# Nanobody mutations at a helical site on a DUF4296 protein

A binder at this site must cover a hydrophobic helical surface while accommodating the charged side chains around it, which are costly to bury without a partner. The target is a DUF4296 domain-containing protein from Cytophagales, possibly a single domain of it, and the binder is a 120-residue nanobody.

Target sequence: MKKLKLIIPIVIFLVSCGKNKLPEGILDEDKMVSVLIDIHIAEGLVSTLPINYDSSRTMYPMFENEVFRKHNVADSVFHRSLEYYLANPRIIDRIYARTIDSLNVIEKSGNTKETDDLPQ

Starting nanobody: QWQLVESGGGLVQAGGSLRLSCTASGFTSRPLAMGWYRQTAGNEREWVALIIYNGIILYADSVKGRFTISRDNAKNTVYLQMNSLKPEDTAVYYCTAGTLDRGGGWVLYWGQGTPVTVSS

The two are predicted to dock like this:
């Protein structure tokens, strides 16, 4: 009985790892969202441009590479992270919801620049 | 509602330079992406250069190193500096702007075009 009570403090320690328990080489959720915003733009733009298949095949990898470079994220790290999060439906659903919400905010306040200009 | 007005086209000798500009008006928010297409007589349209809300820039291979895209976010204006022009660059150049609709799909707008002729 008393040793089970001591085990409870050990369980408390396990619970306290919630925010920083990611495996080595997995992007945290905030970073994942920031990269996915730009990946979603790349996918949407390439799929809607009136360009031929050969141009799309060239354009998307170039765009994806620029996204990874801007975020200082290796391609392999992003893909491993995506696989990690896809295995957890509640977490990936939250990540995608955050991604879409952020895109809508960026577009609607596309005047983030114009909002910055308003105080002028 | 959205209007994209291109300017700066014209006739130039091979090896010369032109600077195109495109001003977006009627926006309620800044587009997530802006850029340039071109179309030669009797051919499909091809992308030339794109700039994204976060500063990511892409060039088609045929213009990389010769053309430079830039943007003035305060004015919703995008520029294309075209150096070392070749007769193959002769085309009508169209400005494009990309936004998201309420459903998260991409909507593309483009201008009426500005002709560029490069004589040999």
């Amino acid at each position: 009985m008393k040793k089970l009570k001591l085990i409870i403090p050990i369980v408390i320690f396990l619970v306290s790892c919630g925010k920083n328990k990611l495996p080595e080489g997995i992007l945290d959720e905030d970073k994942m969202v920031s990269v996915l915003i730009d990946i979603h733009i790349a996918e949407g733009l390439v799929s809607t441009l009136p360009i031929n298949y050969d141009s799309s095949r060239t354009m998307y990898p170039m765009f994806e590479n620029e996204v990874f470079r801007k975020h200082n994220v290796a391609d392999s790290v992003f893909h491993r992270s995506l696989e990690y999060y896809l295995a957890n439906p509640r977490i990936i659903d939250r990540i995608y919801a955050r991604t879409i919400d952020s895109l809508n905010v960026i577009e609607k306040s596309g005047n983030t620049k114009e909002t910055d200009d308003l105080p002028q | 509602q959205w209007q994209l007005v291109e300017s700066g086209g014209g006739l130039v000798q091979a090896g010369g330079s032109l600077r195109l500009s495109c001003t977006a008006s009627g926006f309620t928010s800044r587009p997530l992406a802006m850029g340039w297409y071109r179309q030669t007589a009797g051919n499909e349209r091809e992308w030339v250069a794109l700039i994204i809300y976060n500063g990511i820039i892409l060039y088609a291979d045929s213009v990389k190193g010769r053309f430079t895209i830039s943007r003035d976010n305060a004015k919703n204006t995008v520029y294309l500096q075209m150096n070392s022009l070749k007769p193959e660059d002769t085309a009508v150049y169209y400005c494009t702007a990309g936004t998201l609709d309420r459903g998260g799909g991409w909507v593309l707008y483009w201008g009426q075009g500005t002709p560029v002729t490069v004589s040999s």

Every structure, gain, loss and neutral result here is computed rather than measured. Numbering is sequential along each chain, without an antibody scheme. Each mutant is made from, and compared with, the current lead, initially the starting nanobody.

## Mutant 1

The mutation is arginine 30 to lysine in CDR1, where Arg30 rests on target Gly110 and hydrogen-bonds to its backbone. Predicted binding is essentially unchanged, and the starting design stays. Lys30 still touches Gly110 and forms a backbone hydrogen bond with target Glu107, perhaps offsetting contacts lost by binder Ser29.

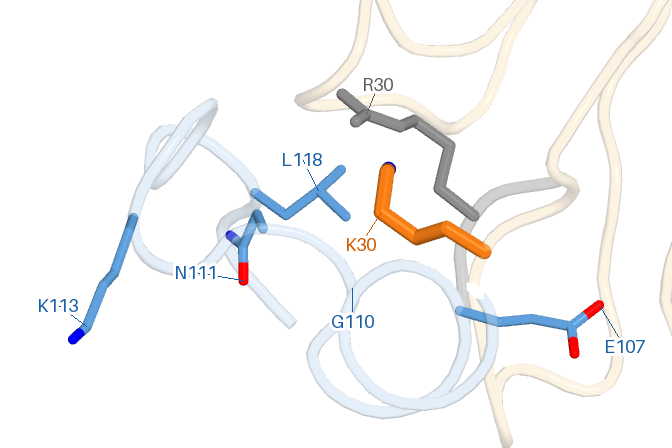
Arginine 30 to lysine near target Glu107 and Gly110, with the old side chain gray, the new one orange and target residues blue. The close-ups each come from a single predicted structure, whose polar contacts are dashed; the text follows the consensus of the predictions, so the two can differ.

## Mutant 2

This mutant changes tryptophan 106 to tyrosine in CDR3. Trp106 lies across target Ile41, Gly44, Leu45 and Thr48. Computed binding goes down. The mutant cannot be placed reliably, so its contacts are unknown, but the smaller ring may cover the helix around Gly44 less well.

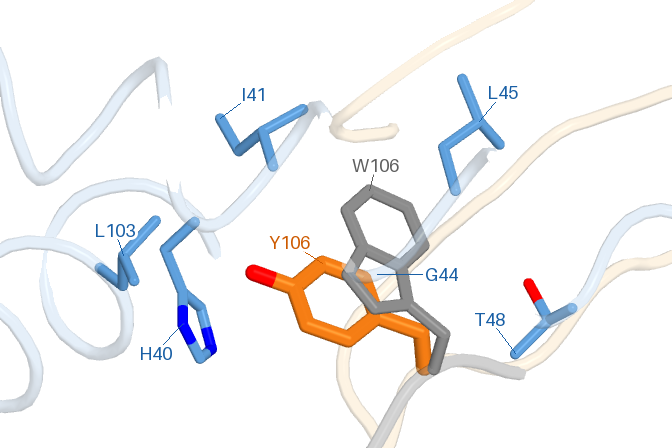
Tryptophan 106 to tyrosine, overlaid on the earlier design's pose, beside target Ile41, Gly44, Leu45 and Thr48.

## Mutant 3

CDR2 receives isoleucine 52 to serine and asparagine 54 to tyrosine. Ile52 contacts target Ile41 and Phe63, while Asn54 hydrogen-bonds to target Asp38 and, through its backbone, Lys70. The pair underperforms in silico. No dependable binding geometry emerges, and lost hydrophobic contact, lost polar pairing or both could be responsible.

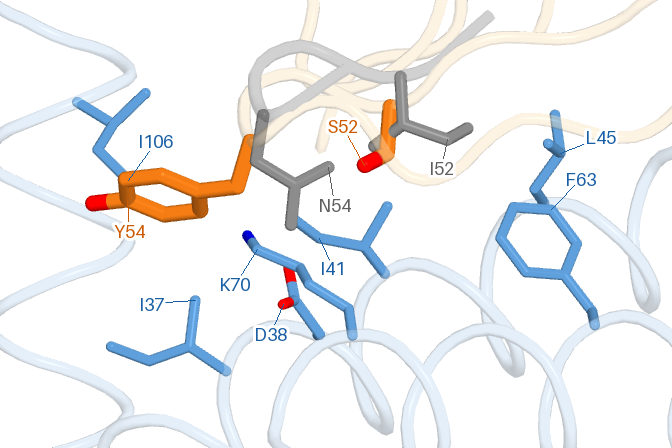
Isoleucine 52 to serine and asparagine 54 to tyrosine, with target Asp38, Ile41, Phe63 and Lys70.

## Mutant 4

The CDR3 mutation leucine 100 to arginine replaces a residue that touches target Leu103 and makes a backbone hydrogen bond to Glu107. Predicted binding is greatly improved, and this becomes the current lead. Arg100 keeps the Leu103 contact, hydrogen-bonds to target Asn104 and forms a salt bridge with Glu107. Its aliphatic stem probably stands in for leucine while its charged tip satisfies the polar neighbours.

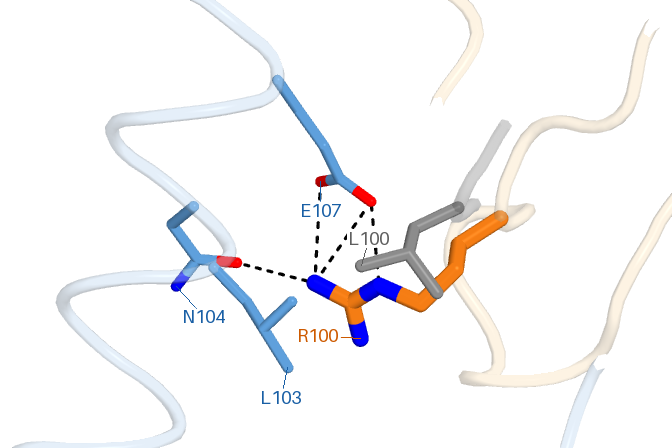
Leucine 100 to arginine beside target Leu103, Asn104 and Glu107.

## Mutant 5

Arginine 30 to proline accompanies tyrosine 53 to isoleucine in CDR2. Arg30 shares a backbone hydrogen bond with target Glu107; Tyr53 contacts target Ile37, Ile41 and Ile106 and hydrogen-bonds to Asp38. The mutant is inferior by the score. Both new residues touch target Gly110 instead, and Ile53 also reaches Thr112. Either proline's lack of a backbone donor or the missing aromatic ring could account for the decline.

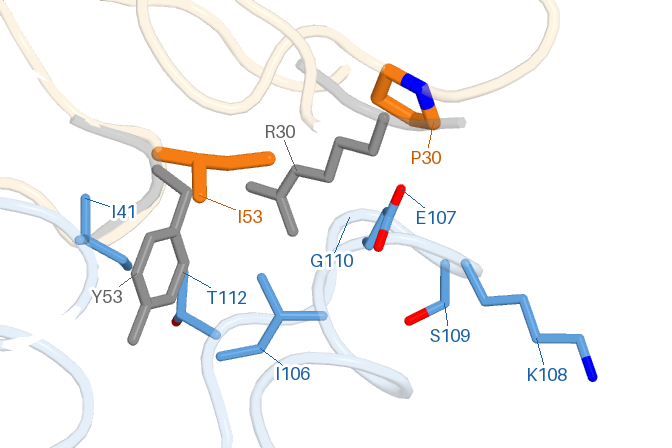
Arginine 30 to proline and tyrosine 53 to isoleucine, with target Ile106, Glu107, Gly110 and Thr112.

## Mutant 6

Arginine 30 to lysine recurs, now alongside binder Arg100. Here Arg30 lies against target Glu107 and bonds to its backbone. Predicted binding is reduced. Lys30 keeps the bond but leans on target Gly110. Binder Ile56 and Leu58 lose contact with target Phe63 and Met62, respectively, so the cost may arise elsewhere in the interface.

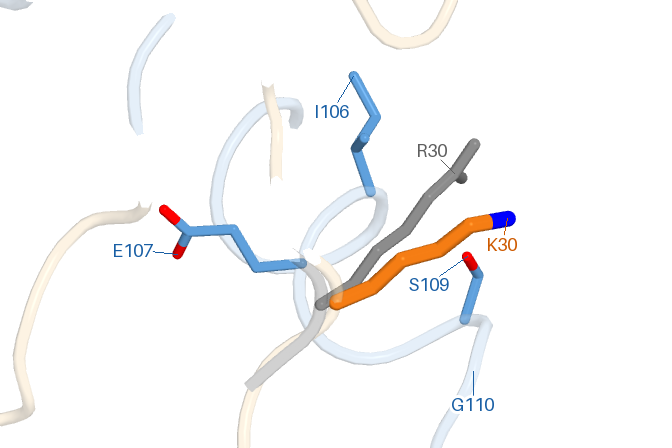
Arginine 30 to lysine beside target Ile106, Glu107 and Gly110.

## Mutant 7

Asparagine 54 to tryptophan alters a residue hydrogen-bonded to target Asp38 and Lys70. This mutant underperforms the current lead in silico. Trp54 touches target Asp38, Ile106 and Leu118 without those bonds, and binder Tyr53 also loses its bond to Asp38. Covering the carboxylate while removing its partners is probably unfavourable.

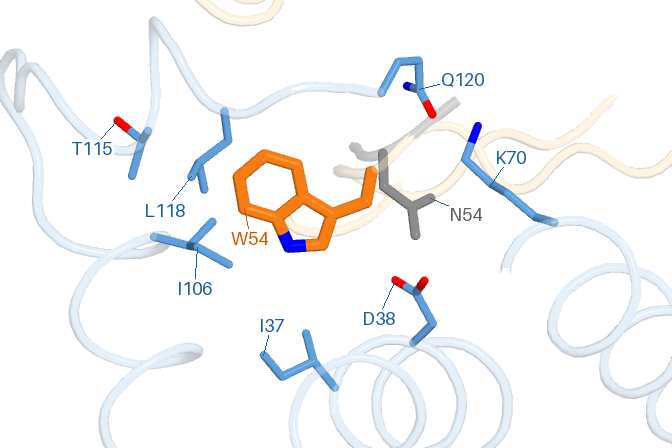
Asparagine 54 to tryptophan with target Asp38, Lys70, Ile106 and Leu118.

## Mutant 8

The mutation is tyrosine 53 to phenylalanine. The Tyr53 ring meets target Ile37, Ile41 and Ile106, and its hydroxyl bonds to Asp38. Computed binding goes up, making this the current lead. Phe53 retains only Ile106, but binder Leu32, Leu50 and Ile52 gain contacts with target Ile106, Phe63 and Asp38, respectively. The benefit may come from this repacking, since the ring's own contacts do not explain it.

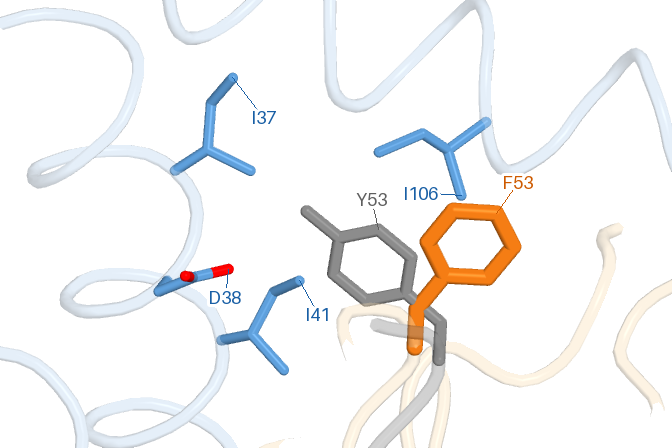
Tyrosine 53 to phenylalanine among target Ile37, Asp38, Ile41 and Ile106.

## Mutant 9

Phenylalanine 53 to tyrosine is combined with leucine 58 to tryptophan, also in CDR2. Phe53 touches target Ile106, and Leu58 touches target Met62 and Phe63. The mutant is superior by the score, and both mutations are carried forward.

The nanobody shifts, and Tyr53 regains its bond to target Asp38. Trp58 spans target Ala42, Leu45, Phe63, Glu66 and Val67 and hydrogen-bonds to the Phe63 backbone. Only Trp58 distinguishes this design from mutant 4, suggesting that the gain comes from an indole bridging neighbouring helices.

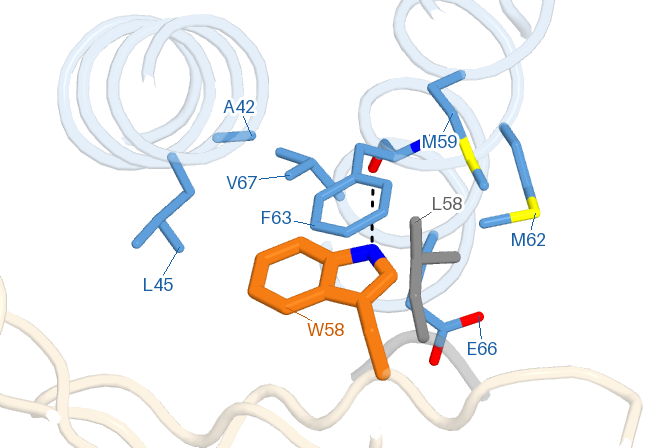
Leucine 58 to tryptophan among target Ala42, Leu45, Phe63, Glu66 and Val67.

## Mutant 10

In CDR1, leucine 32 to methionine changes a side chain seated against target Ile41, Leu103, Ile106 and Glu107. Computed binding falls. Met32 keeps all but Leu103, suggesting that branched leucine fits this patch better than a flexible, linear chain.

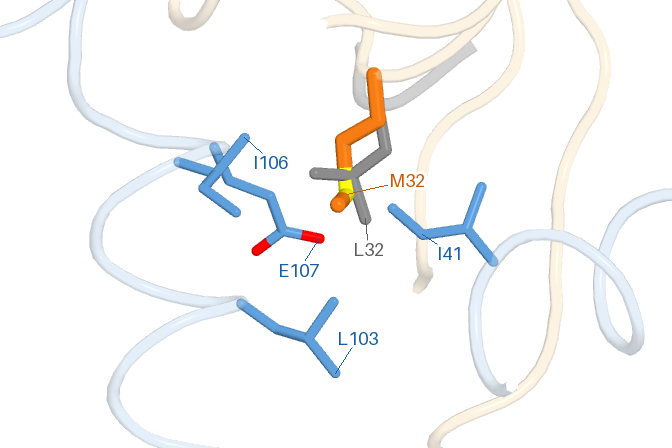
Leucine 32 to methionine with target Ile41, Leu103, Ile106 and Glu107.

## Mutant 11

Phenylalanine 27 to asparagine affects a CDR1 residue that only grazes target Asn111. The mutant is about level by the score and is not retained. Asn27 has no persistent target contact, consistent with a position that contributes little.

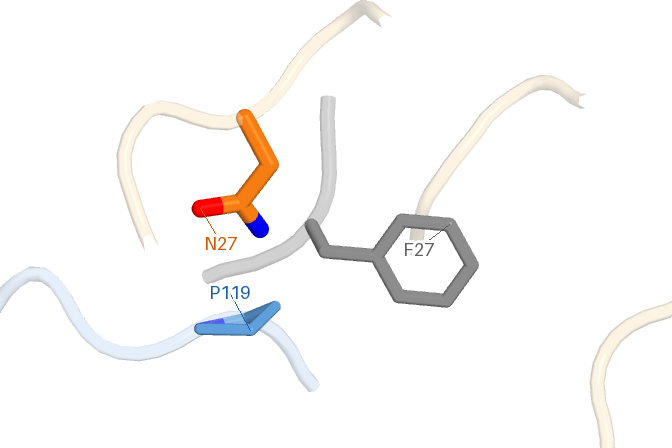
Phenylalanine 27 to asparagine, shown with target Pro119.

## Mutant 12

This mutant pairs arginine 30 to isoleucine with tryptophan 58 to leucine. Arg30 contacts target Glu107 and Gly110, while Trp58 bridges the target helices bearing Ala42 and Phe63. Predicted binding is reduced. Ile30 preserves arginine's contacts and adds target Ile106. In a shifted pose, Leu58 reaches only target Met62, Phe63 and Glu66. The missing indole is the likelier cause, although the mutations are not separated here.

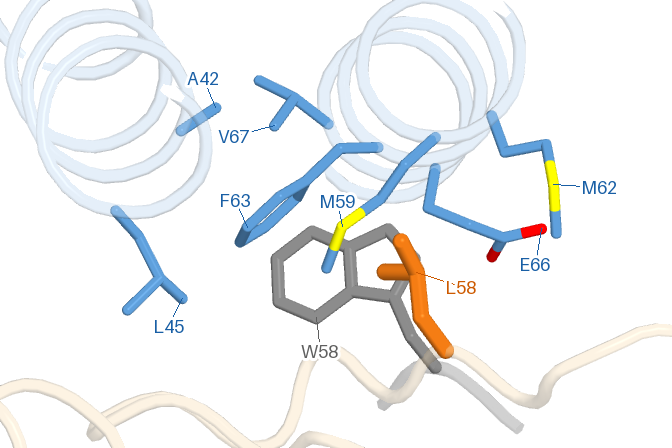
Tryptophan 58 to leucine with target Ala42, Met62, Phe63 and Glu66.

## Mutant 13

Isoleucine 52 to threonine comes with arginine 100 to leucine. Ile52 touches target Ile41, and Arg100 engages target Leu103, Asn104 and Glu107. Computed binding holds roughly steady, and the current lead stays.

Thr52 keeps the Ile41 contact, while Leu100 loses the salt bridge and the Asn104 bond. Binder Thr99 and Trp106 gain hydrogen bonds to target Glu107 and the Gly44 backbone, respectively. These may compensate, so arginine's earlier advantage could depend on the surrounding sequence.

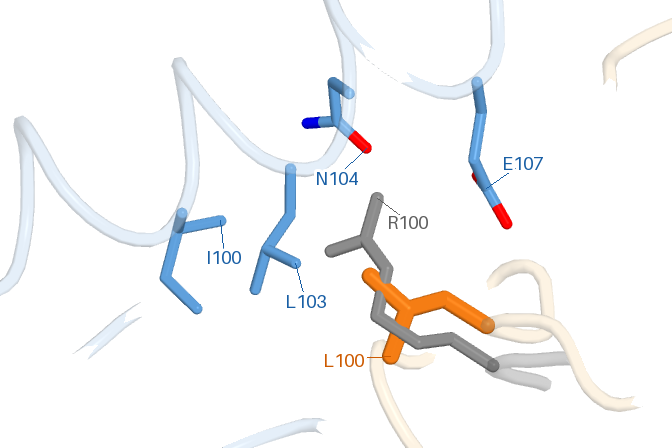
Arginine 100 to leucine beside target Leu103, Asn104 and Glu107.

## Mutant 14

Arginine 30 to lysine is now made with binder Trp58 present. Arg30 touches target Glu107 and Gly110 and shares a backbone hydrogen bond with the former. Predicted binding is about unchanged, and arginine is kept. Lys30 reproduces these contacts, which probably do not require a guanidinium group.

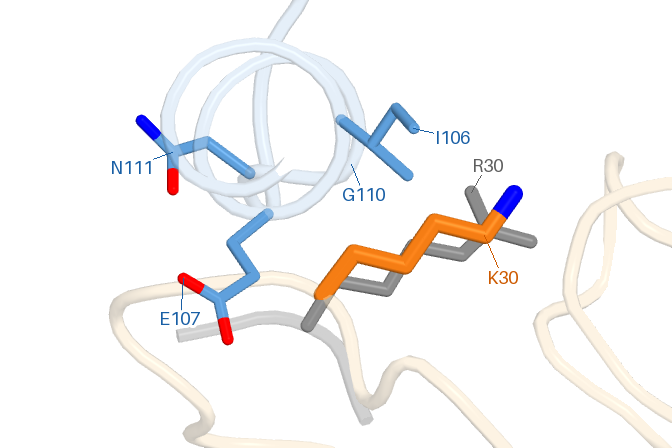
Arginine 30 to lysine near target Glu107, Gly110 and Asn111.

## Mutant 15

Leucine 32 to threonine revisits the position facing target Ile41, Leu103, Ile106 and Glu107. In silico, the mutant underperforms. Thr32 reaches only Ile41, and binder Arg30 loses its hold on Glu107. Threonine appears too short and polar to seat CDR1 against this patch.

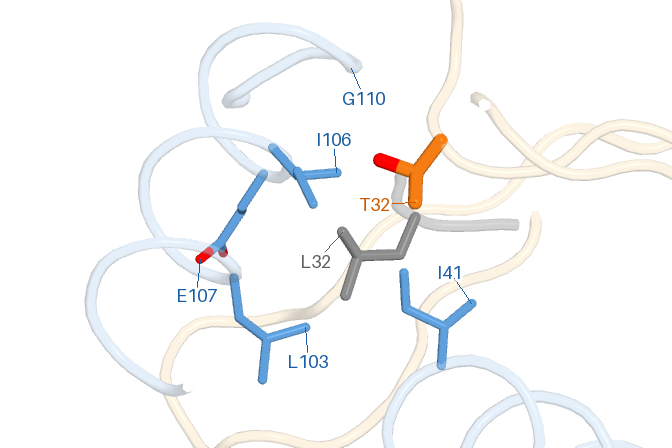
Leucine 32 to threonine with target Ile41, Leu103, Ile106 and Glu107.

## Mutant 16

Tryptophan 58 to isoleucine is made alone. Trp58 contacts target Ala42, Leu45, Phe63, Glu66 and Val67. Computed binding goes down. The nanobody repositions, leaving Ile58 on target Met59, Phe63 and Glu66 without the backbone hydrogen bond. Hydrophobicity alone seems unable to replace the indole's reach and donor group.

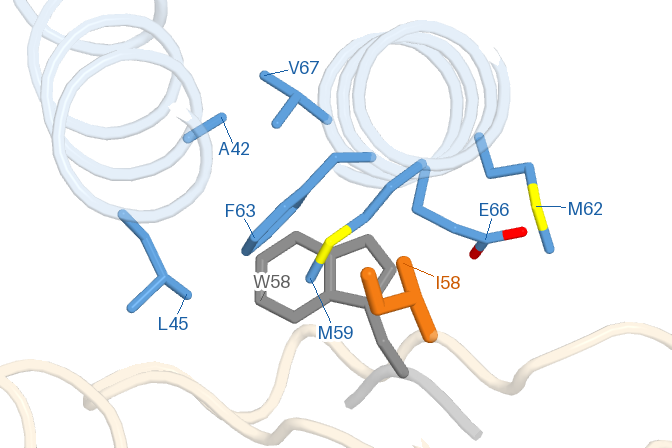
Tryptophan 58 to isoleucine with target Ala42, Met59, Phe63 and Glu66.

## Mutant 17

The mutation is serine 29 to tyrosine in CDR1, where Ser29 rests against target Glu107. There is no clear change in predicted binding, so serine stays. Tyr29 adds contact with target Lys108, probably too peripheral to matter.

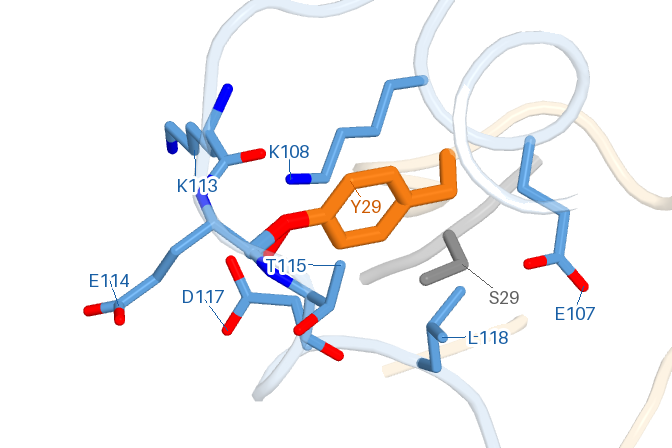
Serine 29 to tyrosine near target Glu107 and Lys108.

## Mutant 18

Isoleucine 52 to asparagine accompanies tryptophan 58 to leucine. Ile52 touches target Ile41, and Trp58 extends from target Ala42 and Leu45 to the helix bearing Phe63. By the score, the pair is inferior. The pose moves, and Asn52 bonds to target Asp38 as binder Tyr53 loses that partner. Leu58 retreats to target Met62, Phe63 and Glu66. The exchanged bond probably cannot offset the lost packing, though neither mutation is isolated.

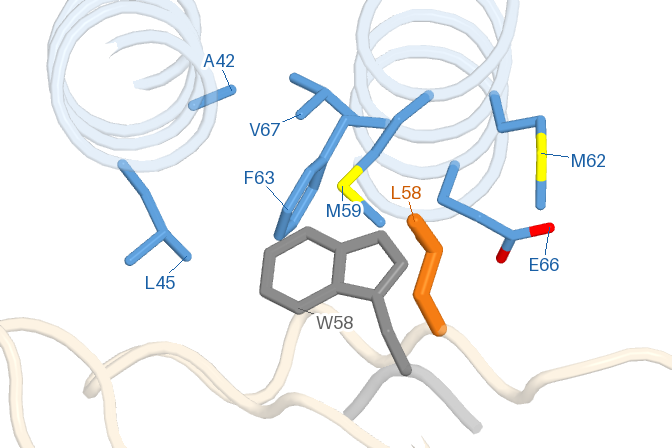
Tryptophan 58 to leucine among target Leu45, Met62, Phe63 and Glu66.

## Mutant 19

Isoleucine 52 to tyrosine changes a residue whose contact is with target Ile41. Predicted binding is sharply reduced. Tyr52 touches target Asp38, Ile41, Ala42 and Leu45 and bonds to the Ala42 backbone. However, binder Trp58 loses Ala42 and its bond to target Phe63, suggesting that the rings compete for the same space.

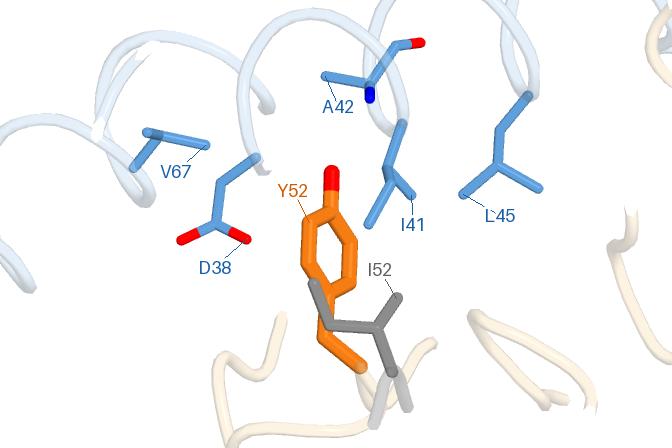
Isoleucine 52 to tyrosine with target Asp38, Ile41, Ala42 and Leu45.

## What the predictions favour

Mutant 9 is the best design overall, with a confidently modelled interface and predicted binding far better than at the start. Its net mutations are leucine 58 to tryptophan and leucine 100 to arginine.

Final nanobody: QWQLVESGGGLVQAGGSLRLSCTASGFTSRPLAMGWYRQTAGNEREWVALIIYNGIIWYADSVKGRFTISRDNAKNTVYLQMNSLKPEDTAVYYCTAGTRDRGGGWVLYWGQGTPVTVSS

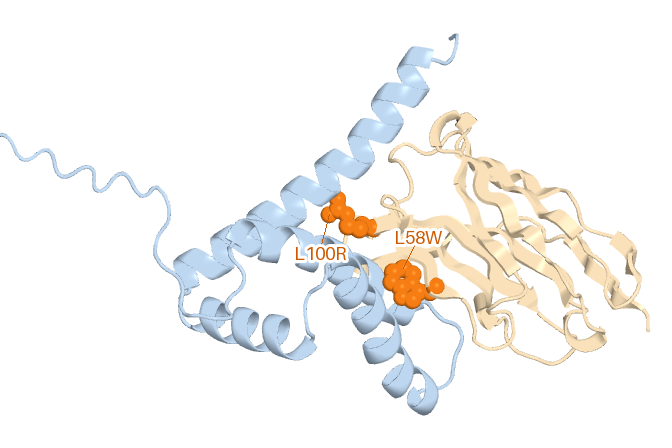
The final complex, with the target pale blue, the binder pale orange and side chains that differ from the start as orange spheres.

The predictions favour tryptophan at binder position 58, bridging helices and bonding to the target Phe63 backbone, and at 106, covering target Ile41 and Gly44. Leucine suits position 32, against target Leu103 and Ile106. At the polar margins, they favour binder Asn54 beside target Asp38 and binder Arg100 beside target Asn104 and Glu107, although Leu100 with Thr52 performs comparably.

Binder position 53 appears to suit an aromatic ring. Phenylalanine outperforms tyrosine in silico alongside Leu58 but is untested with Trp58. Positions 27 and 29 tolerate the mutations tried, while lysine at 30 is neutral or unfavourable depending on the background.

The predictions argue against shrinking the hydrophobic anchors, covering target Asp38 without a hydrogen-bond partner, or placing a bulky ring at binder position 52, where added contacts appear to come at the expense of Trp58.